# Editing a nanobody against MbtK

A proline sits between a leucine and an aspartate in one loop of the lysine N-acyltransferase MbtK, a rigid, nonpolar ring in a stretch rich in charged side chains. MbtK is our target, and the binder is a 123-residue nanobody.

Target sequence: MSFTFRCVEVEADAPLLHSWMTRQYASFWGMLTASVDDVVEEYSRIQSSGHHHALVGLDGGVPAFLMEEYLPGCSPLAGVYAVQPEDIGMHLLVAPASGGPRSGYTTAVMEAVLERLFEKPGVERVVVEPDARNTKIHALNERLGFQPAGVVELPDKQALLSFCTRADFHTAQAAIHRAAIPEPAHPPDSDQASVQAAGHTPAIRQSTSHQGASL

Starting nanobody: QVQLVESGGGLAQAGGSLRLSCAASGRSISTYAVAWFRQPPGKEREFVAAGNKDGDYKYYADSVKGRFTISRDNAKNTVYLQMNSLKPEDTAVYYCAAGLFRGGINPDDFNYWGQGTQVTVSS

Co-folded model of the target and the binder:
């Protein structure tokens, strides 16, 4: 598969992104009840931050996923673990499958995203904080080399904090490619979970301490 | 877009209680994560409490944990902050905030703000 990336164009992309975010499979993205205008306001806020960026992934020129990359030190994670300068956070929402689910599609998207992140200068570790209840994304993350570091309390959820180093990713990627010997095709219903597995949402926790008076 | 108006502030004695209300209009508050912030005299605005859209997850600053409770009533389109065991250090302007996707502890994480209500706790 050939994935390319472009910056979100907030006004132009909002109707499409809204059509993904308001579907039940995307419940962990946290925007099920959003309007198109809510999507515009939210992604305008995110991109004006300077440390949180949203990109559309394209599959053969067709929008196929939304990814976000962010600095953990400028996020709710700053008060949760000892942030390293080589860390980058990420979120991923894969579009609903056109023509039914595809086996391994979300894995291929995650590979492309991680390859992009590790190509960025200074990045050696990717951080994710999916909702602790999102068991499908935890399994996918571990398959791609993420190591769980424990459940943490964030302002909007309990999250399973997980890290993937460059070495962890390369090891996992080699294992995925060894296991890529074709299996019999699955019925479409058996593959639909890969779409939901991409719907983890960041906890928003900044440097504000657990002690409100210390601000 | 939603408009937020706080009420219920005022003067309290140390050890007393106050309940702040934040009435929302224009949109249902059920669309939003909600939070309370405060600005003590001469200090930066600081996080107090947050609640998710569903109202089933709540998060508190350490300085207020066990004393303050955030809640919401979606039918009344209102967010509350119950403040018990008040201390002089709780003296501040209290702000209600609403966020479109999740919530947070940074003021920059919130899209909509009330004008604030003064709380003064005397010793």
């Amino acid at each position: 598969m050939s994935f390319t990336f472009r910056c979100v164009e907030v006004e132009a992309d909002a109707p499409l992104l809204h059509s993904w975010m308001t579907r039940q499979y995307a419940s962990f993205w946290g925007m099920l009840t959003a309007s198109v205008d809510d999507v515009v306001e939210e992604y305008s806020r995110i991109q004006s931050s300077g440390h949180h960026h949203a990109l559309v992934g394209l599959d053969g020129g067709v929008p196929a996923f939304l990814m976000e990359e962010y600095l953990p030190g400028c996020s709710p994670l700053a008060g949760v673990y000892a942030v390293q300068p080589e860390d980058i956070g990420m979120h991923l929402l894969v579009a609903p499958a056109s023509g039914g689910p595809r086996s391994g599609y979300t894995t291929a998207v995650m590979e492309a995203v991680l390859e992009r992140l590790f190509e960025k200068p200074g990045v050696e570790r990717v951080v994710v904080e999916p909702d602790a209840r999102n068991t499908k994304i935890h399994a996918l993350n571990e398959r791609l080399g993420f190591q769980p570091a424990g459940v943490v309390e964030l302002p909007d959820k309990q999250a399973l904090l997980s890290f993937c180093t460059r070495a962890d990713f390369h090891t996992a990627q080699a294992a995925i490619h060894r296991a890529a010997i074709p299996e019999p095709a699955h019925p479409p219903d058996s593959d639909q979970a890969s779409v939901q597995a991409a719907g983890h949402t960041p906890a928003i926790r900044q440097s504000t301490s657990h002690q409100g008076a210390s601000l | 877009q939603v408009q937020l108006v706080e009420s219920g502030g005022g003067l309290a004695q140390a050890g007393g209680s106050l309940r702040l209300s934040c009435a929302a209009s224009g949109r249902s508050i059920s669309t939003y994560a909600v939070a309370w912030f405060r600005q003590p005299p001469g200090k930066e605005r600081e996080f107090v409490a947050a609640g998710n859209k569903d109202g089933d997850y709540k998060y508190y600053a350490d300085s207020v944990k066990g004393r303050f409770t955030i809640s919401r009533d979606n039918a009344k389109n209102t967010v509350y902050l119950q403040m018990n065991s008040l201390k002089p250090e709780d003296t501040a302007v209290y702000y209600c905030a609403a966020g479109l996707f999740r919530g947070g502890i940074n003021p920059d994480d919130f899209n909509y703000w009330g004008q604030g209500t003064q709380v003064t706790v005397s010793s």

Every structure and outcome here is computed, so statements about binding describe a modelled interface that no experiment has checked. Each mutant is made from the baseline, the best design so far, and compared with it. Replacements are always in the nanobody, whose binding loops are CDR1, CDR2 and CDR3. Numbering runs sequentially along each chain, without an antibody scheme.

## p.Thr31Arg

What happens when a small CDR1 threonine becomes a long, positive arginine?

Prediction: p.Thr31Arg is predicted to bind worse. Neither the starting nanobody nor this mutant can be placed reliably on MbtK, so no contact explains the difference. The start remains the baseline.

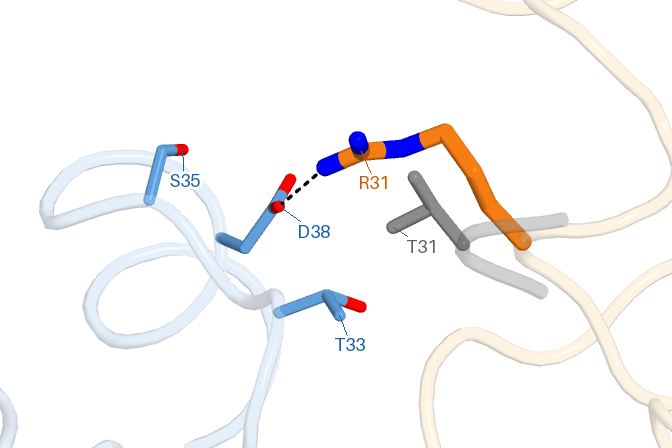
Close-up of p.Thr31Arg, with the old side chain gray, the new one orange, and target Thr33, Ser35 and Asp38 blue. These views use one predicted model apiece and draw its polar contacts as dashes; the text counts only contacts that most of the models share.

## p.Phe110Tyr

Does adding a hydroxyl to a CDR3 aromatic ring matter?

Prediction: p.Phe110Tyr is computed to be unfavorable. Tyrosine's side chain can form hydrogen bonds that phenylalanine's cannot, but the docking is too uncertain to identify a partner.

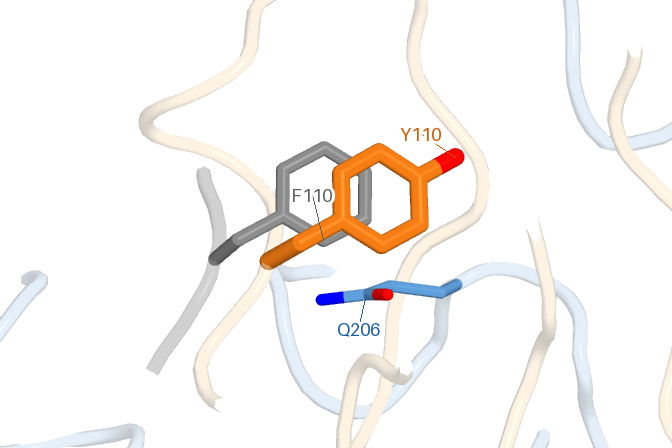
Close-up of p.Phe110Tyr with target Gln206.

## p.Thr31Arg/p.Gly103Arg

How do new arginines in both CDR1 and CDR3 fare?

Prediction: p.Thr31Arg/p.Gly103Arg is expected to hurt. The pair adds positive charge and removes a flexible glycine without giving the nanobody a well-defined position.

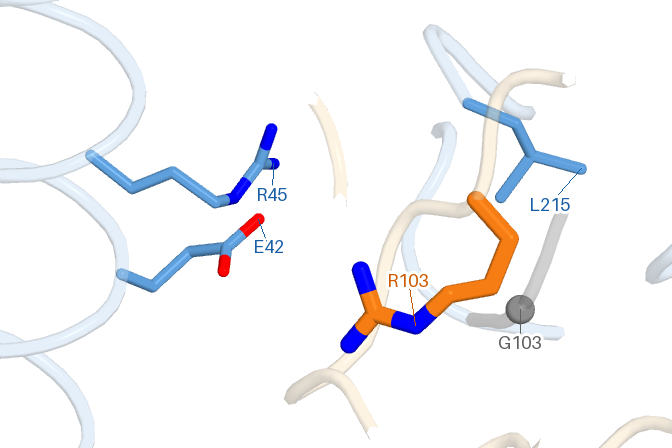
Close-up of p.Gly103Arg with target Glu42, Arg45 and Leu215.

## p.Thr31Arg/p.Gly103Pro

What if the CDR1 arginine comes with a proline in CDR3?

Prediction: With p.Thr31Arg/p.Gly103Pro, predicted affinity falls. Proline restricts the backbone where glycine leaves it free, but the complex stays unresolved, as does each replacement's role.

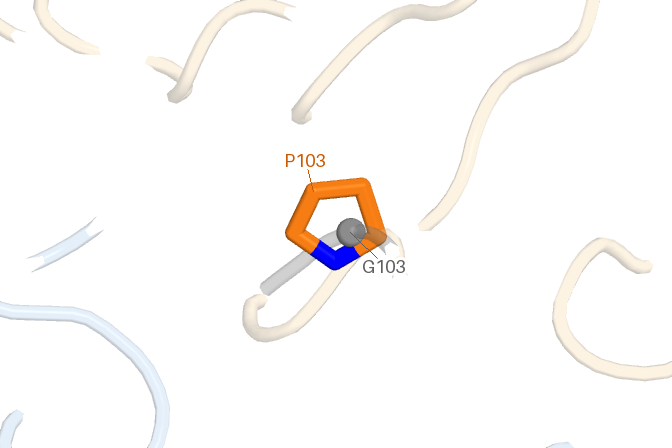
Close-up of p.Gly103Pro, with the old binder laid onto the new pose and no target residue near enough to draw.

## p.Thr31Arg/p.Phe110Tyr

Do the CDR1 arginine and the CDR3 tyrosine behave differently together?

Prediction: p.Thr31Arg/p.Phe110Tyr is predicted to bind worse, as each replacement is alone. Again, there are no trustworthy contacts to interpret.

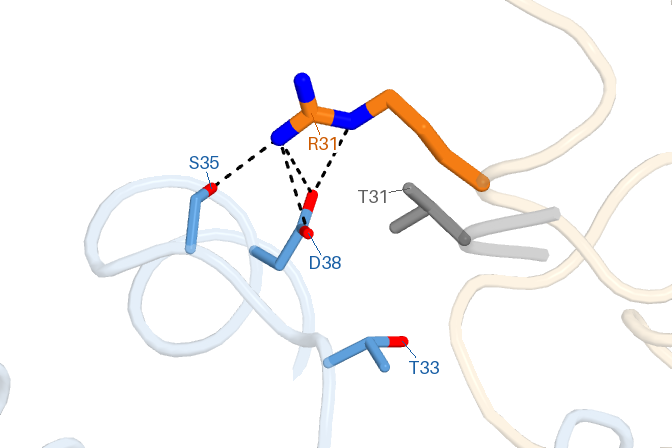
Close-up of p.Thr31Arg with target Thr33, Ser35 and Asp38.

## p.Val34Met/p.Phe101Ala/p.Phe110Tyr

What comes of lengthening a CDR1 side chain while removing one CDR3 ring and hydroxylating another?

Prediction: p.Val34Met/p.Phe101Ala/p.Phe110Tyr is computed to be unfavorable. The binding geometry remains uncertain, leaving the cause unknown.

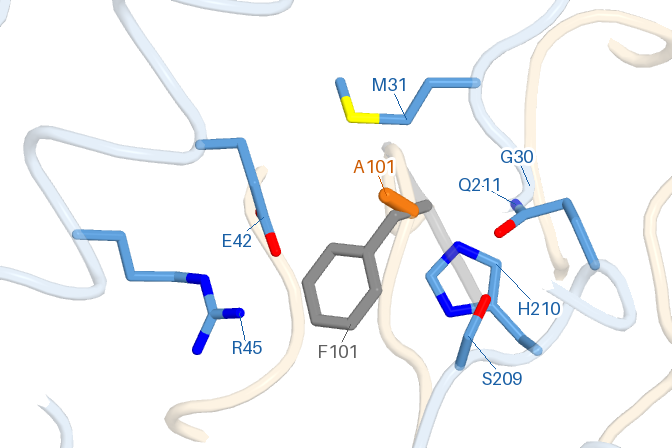
Close-up of p.Phe101Ala with target residues including Gly30, Met31, Glu42 and Arg45.

## p.Arg102Met

Can an uncharged methionine stand in for a CDR3 arginine?

Prediction: p.Arg102Met is expected to hurt. Methionine keeps much of arginine's reach but lacks its charge and hydrogen-bond donors. Without a dependable pose, we cannot tell which property matters, and the starting sequence is still the baseline.

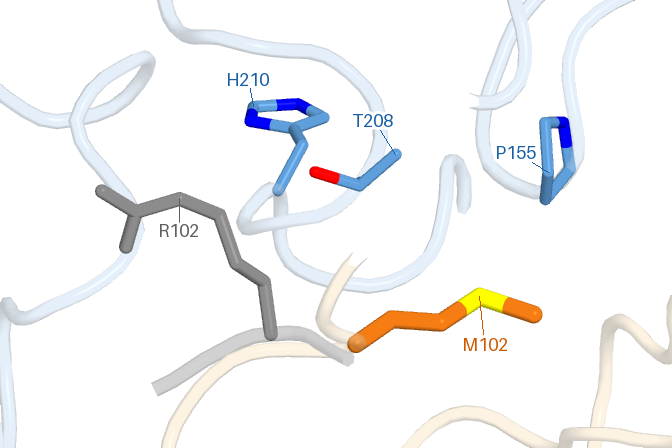
Close-up of p.Arg102Met with target Pro155, Thr208 and His210, the old binder laid onto the new pose.

## p.Gly99Ala/p.Phe101Ala/p.Asn106Phe

What happens when CDR3 takes two alanines and carries an aromatic ring further along the loop?

Prediction: Predicted affinity rises sharply with p.Gly99Ala/p.Phe101Ala/p.Asn106Phe, which becomes the baseline. The nanobody now has a well-defined pose. Its Ala101 rests against target Met31 and Glu42, and its Phe106 lies on the target loop at Cys74 and Ser75. Binder Ala99 makes no consistent contact, though it might steady CDR3.

A methyl group may fit where a ring is too bulky, while the new phenylalanine offers more packing surface than asparagine. Credit belongs to the trio, especially since p.Phe101Ala also appears in an unfavorable mutant above.

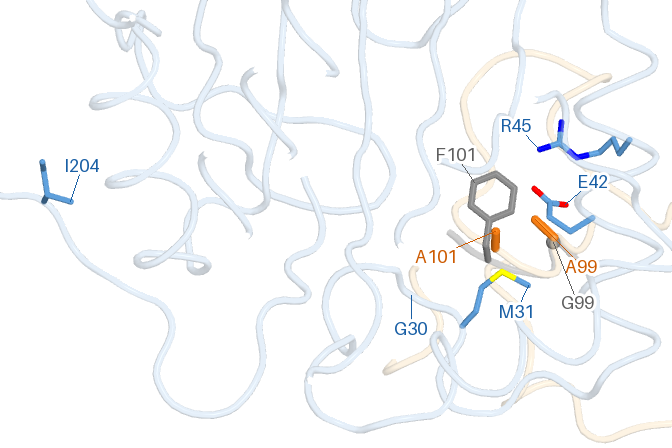
Close-up of p.Phe101Ala and p.Gly99Ala with target Gly30, Met31, Glu42, Arg45 and Ile204.

## p.Arg27Ser/p.Tyr59Asp/p.Gly104Asp

How does the interface respond when all three loops become more negative?

Prediction: p.Arg27Ser/p.Tyr59Asp/p.Gly104Asp is predicted to bind far worse, and the defined pose disappears. In the baseline, binder Arg27 forms a salt bridge with target Asp38, and binder Tyr59 covers target Glu153, Leu154 and Pro155. Binder Gly104 grazes target Pro76 and Pro155.

Serine cannot keep the salt bridge, and an aspartate at 59 would put negative charge beside a target glutamate. Either could contribute, as could crowding at 104.

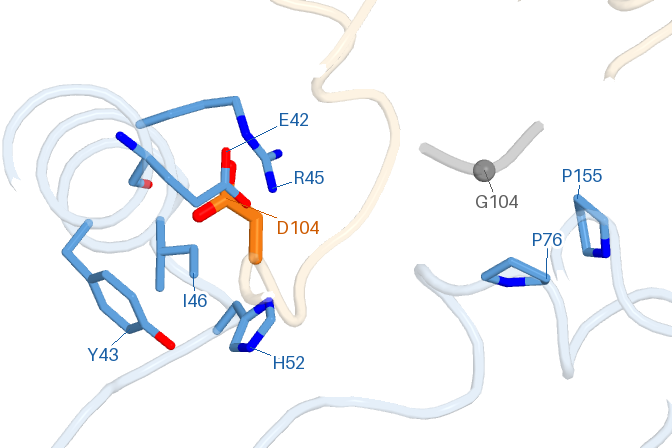
Close-up of p.Gly104Asp, laid onto the earlier pose, with target residues including Glu42, Arg45, Pro76 and Pro155.

## p.Ala50Val/p.Tyr57Gln/p.Arg102Trp

What if CDR2 takes a valine and a glutamine while CDR3 takes a tryptophan?

Prediction: p.Ala50Val/p.Tyr57Gln/p.Arg102Trp is computed to be strongly unfavorable, with no reliable docking. The baseline's Tyr57 hydrogen-bonds to target Glu153 and the backbone of Leu154 and Lys157, while lying along Pro155 through Lys157. Its Arg102 pairs with target Glu129 and hydrogen-bonds to His91, and its Ala50 just reaches target Pro155.

Glutamine lacks tyrosine's broad face, tryptophan cannot form a salt bridge, and valine needs extra room. These possible costs cannot be separated here.

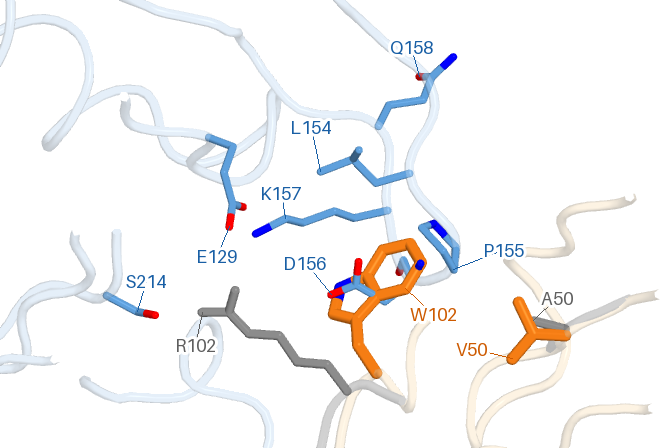
Close-up of p.Arg102Trp and p.Ala50Val, laid onto the earlier pose, with target residues including Glu129, Pro155, Asp156 and Lys157.

## p.Phe106Gly/p.Asn111Gln

What follows from removing one CDR3 side chain and lengthening another?

Prediction: Predicted affinity falls steeply with p.Phe106Gly/p.Asn111Gln, and the placement becomes uncertain. Glycine has no ring to lay on target Cys74 and Ser75. Binder Asn111 hydrogen-bonds to target Glu42 in the baseline, and glutamine's extra carbon may put the amide out of position.

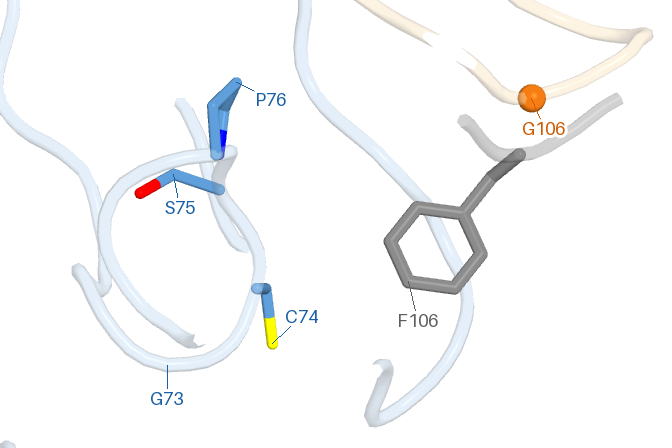
Close-up of p.Phe106Gly with target Gly73, Cys74, Ser75 and Pro76.

## p.Tyr59Phe/p.Phe110Asn/p.Asn111Tyr

What if CDR2 sheds a hydroxyl while neighboring CDR3 positions trade aromatic and amide character?

Prediction: p.Tyr59Phe/p.Phe110Asn/p.Asn111Tyr is expected to hurt greatly, leaving no clear binding mode. Phenylalanine at 59 could in principle preserve the packing on target Glu153 through Pro155, and the baseline's Phe110 only brushes target Arg45. Disrupting the bond from binder Asn111 to target Glu42 is a plausible cause, as is reshaping CDR3, but neither is isolated.

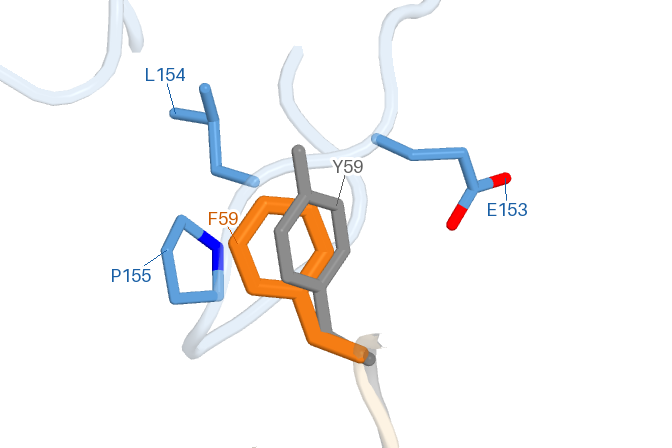
Close-up of p.Tyr59Phe, laid onto the earlier pose, with target Glu153, Leu154 and Pro155.

## p.Phe106Leu

How does leucine compare with phenylalanine at this CDR3 position?

Prediction: p.Phe106Leu is predicted to bind much worse. Where the ring lies against target Cys74 and Ser75, leucine only skims Cys74, and the nanobody shifts. This single replacement suggests that hydrophobicity is insufficient here and that the target loop suits a broad, flat side chain. The baseline keeps Phe106.

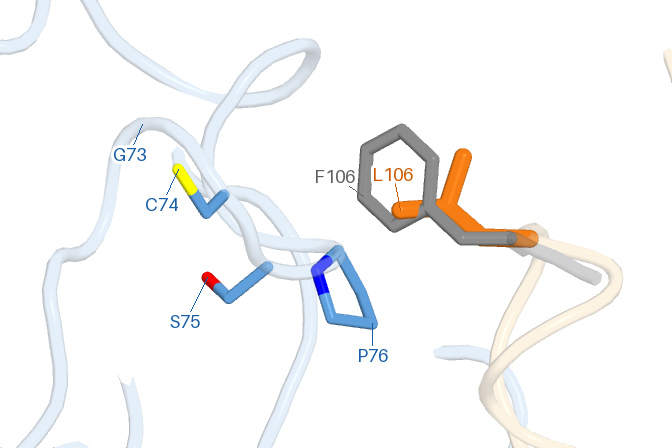
Close-up of p.Phe106Leu with target Gly73, Cys74, Ser75 and Pro76.

## p.Gly103Pro/p.Phe110Tyr

What do a proline and a tyrosine do in the current CDR3?

Prediction: p.Gly103Pro/p.Phe110Tyr is computed to be favorable, and both replacements join the baseline. Binder Gly103 has no lasting contact, whereas proline settles against target Pro155 and Asp156. At 110, the faint contact with target Arg45 goes. The pose adjusts, and binder Arg102 gains packing and a hydrogen bond with target His200.

Proline's added surface and stiffness offer a reasonable explanation, though the tyrosine may contribute indirectly. Both replacements appear in unfavorable mutants of the starting sequence, so context seems to matter.

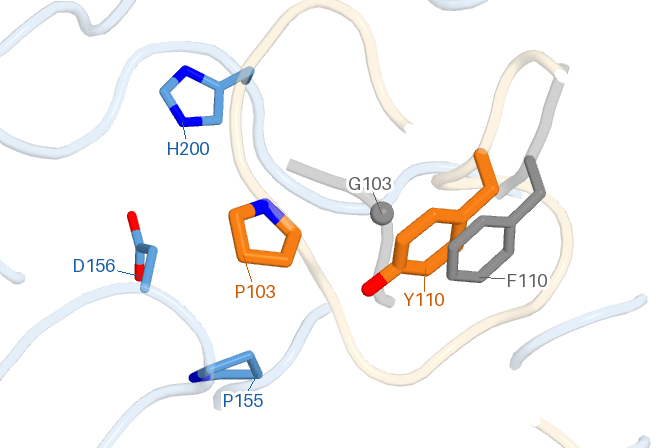
Close-up of p.Gly103Pro and p.Phe110Tyr with target Pro155, Asp156 and His200.

## p.Asp108Tyr

What happens when a short CDR3 acid becomes a large aromatic residue?

Prediction: p.Asp108Tyr is expected to help, and it is carried forward. The binder's backbone at 108 keeps its hydrogen bond to target Arg45. Tyrosine adds packing against target His51 and a hydrogen bond to the backbone of target Cys74.

A ring with a polar tip seems well suited to doing both jobs. The gain comes despite a shift that breaks two hydrogen bonds, from binder Arg102 to target His200 and from binder Tyr112 to target Glu41.

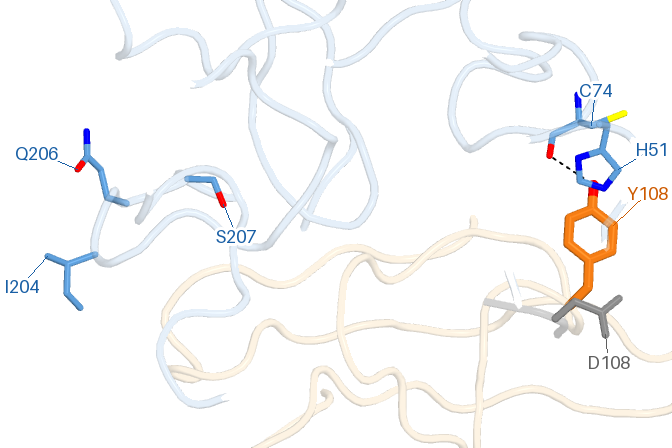
Close-up of p.Asp108Tyr with target His51, Cys74, Ile204, Gln206 and Ser207.

## p.Asp54Thr/p.Arg102Lys

What is the effect of neutralizing a CDR2 acid and exchanging a CDR3 arginine for lysine?

Prediction: p.Asp54Thr/p.Arg102Lys leaves predicted affinity about the same, so the baseline stays. Neither residue at 54 steadily engages MbtK. Lysine at 102 lies against target Asp156 and, like arginine, sits near the positive Lys157. It gives up arginine's salt bridges to target Glu129 and Asp156, along with the contacts to His91 and His200.

As the pose moves, binder Tyr112 regains its hydrogen bond to target Glu41 and packs there too, which may compensate.

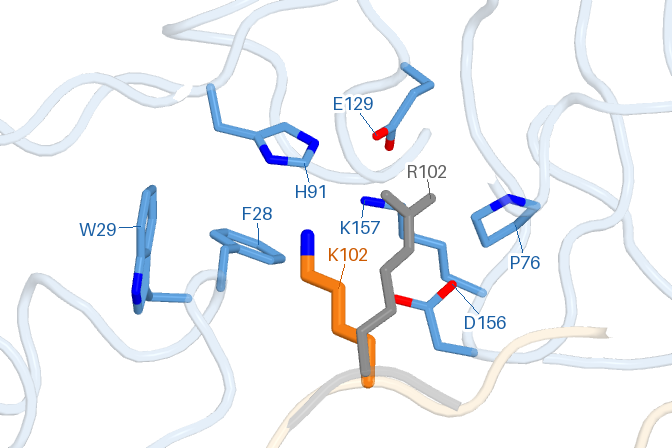
Close-up of p.Arg102Lys with target residues including His91, Glu129, Asp156 and Lys157.

## p.Asp56Gly

Does removing another acidic side chain from CDR2 make a difference?

Prediction: p.Asp56Gly is computed to be roughly neutral and is not adopted. The pose shifts, but neither aspartate nor glycine holds a contact with MbtK, which probably explains the tolerance.

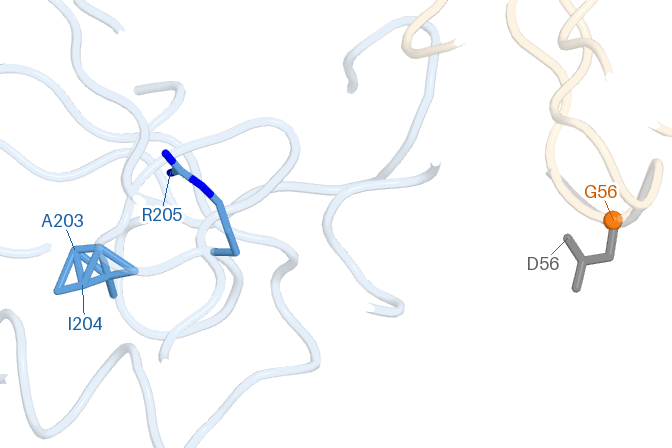
Close-up of p.Asp56Gly with target Ala203, Ile204 and Arg205.

## p.Leu100His

How does a polar histidine fare in place of a CDR3 leucine?

Prediction: With p.Leu100His, the nanobody is predicted to bind far worse. Leucine spans Asp38, Glu41 and Glu42 on a target helix. Histidine still touches Asp38 and hydrogen-bonds to Glu41, but loses Glu42.

The nanobody also moves. Its Ala101 leaves target Glu42, and its Arg102 trades salt bridges with target Glu129 and Asp156 for one with Glu42. A restored bond from binder Tyr112 to target Glu41 does not rescue the mutant. Even on this acidic helix, leucine's fit appears more valuable than the new polar contacts.

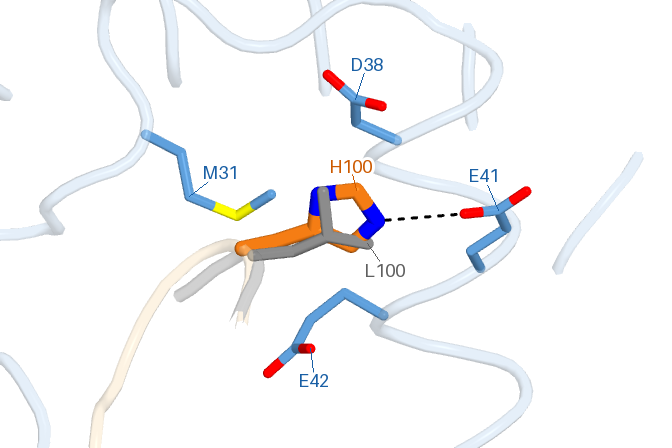
Close-up of p.Leu100His with target Met31, Asp38, Glu41 and Glu42.

## p.Gly99Ala/p.Phe101Ala/p.Gly103Pro/p.Asn106Phe/p.Asp108Tyr/p.Phe110Tyr

The best design overall carries these six replacements, all in CDR3. It has a confidently modelled interface and is predicted to bind far better than the start.

Final nanobody: QVQLVESGGGLAQAGGSLRLSCAASGRSISTYAVAWFRQPPGKEREFVAAGNKDGDYKYYADSVKGRFTISRDNAKNTVYLQMNSLKPEDTAVYYCAAALARPGIFPYDYNYWGQGTQVTVSS

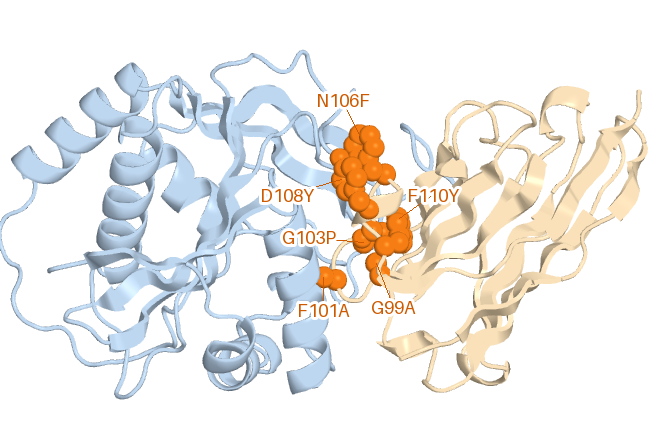
The final complex, with MbtK pale blue, the nanobody pale orange, and side chains that differ from the start as orange spheres.

## What MbtK wants from a binder

Along the target's acidic helix, the predictions favor nonpolar packing flanked by polar partners. Binder Leu100 and a small Ala101 supply the packing, while Arg27 and Asn111 engage target Asp38 and Glu42, respectively.

On the target loops, they favor rings. Binder Tyr57, Tyr59 and Pro103 gather around target Pro155, and binder Phe106 and Tyr108 meet the region around target Cys74. A positive side chain at binder position 102 seems to suit target Glu129 and Asp156, although the lysine mutant holds level without those salt bridges.

The clearest replacements to avoid are leucine at 106 and histidine at 100, each predicted to be very costly alone. Combined replacements also argue, less directly, against acids at 59 and 104, losing Arg27 or Tyr57, and enlarging Asn111.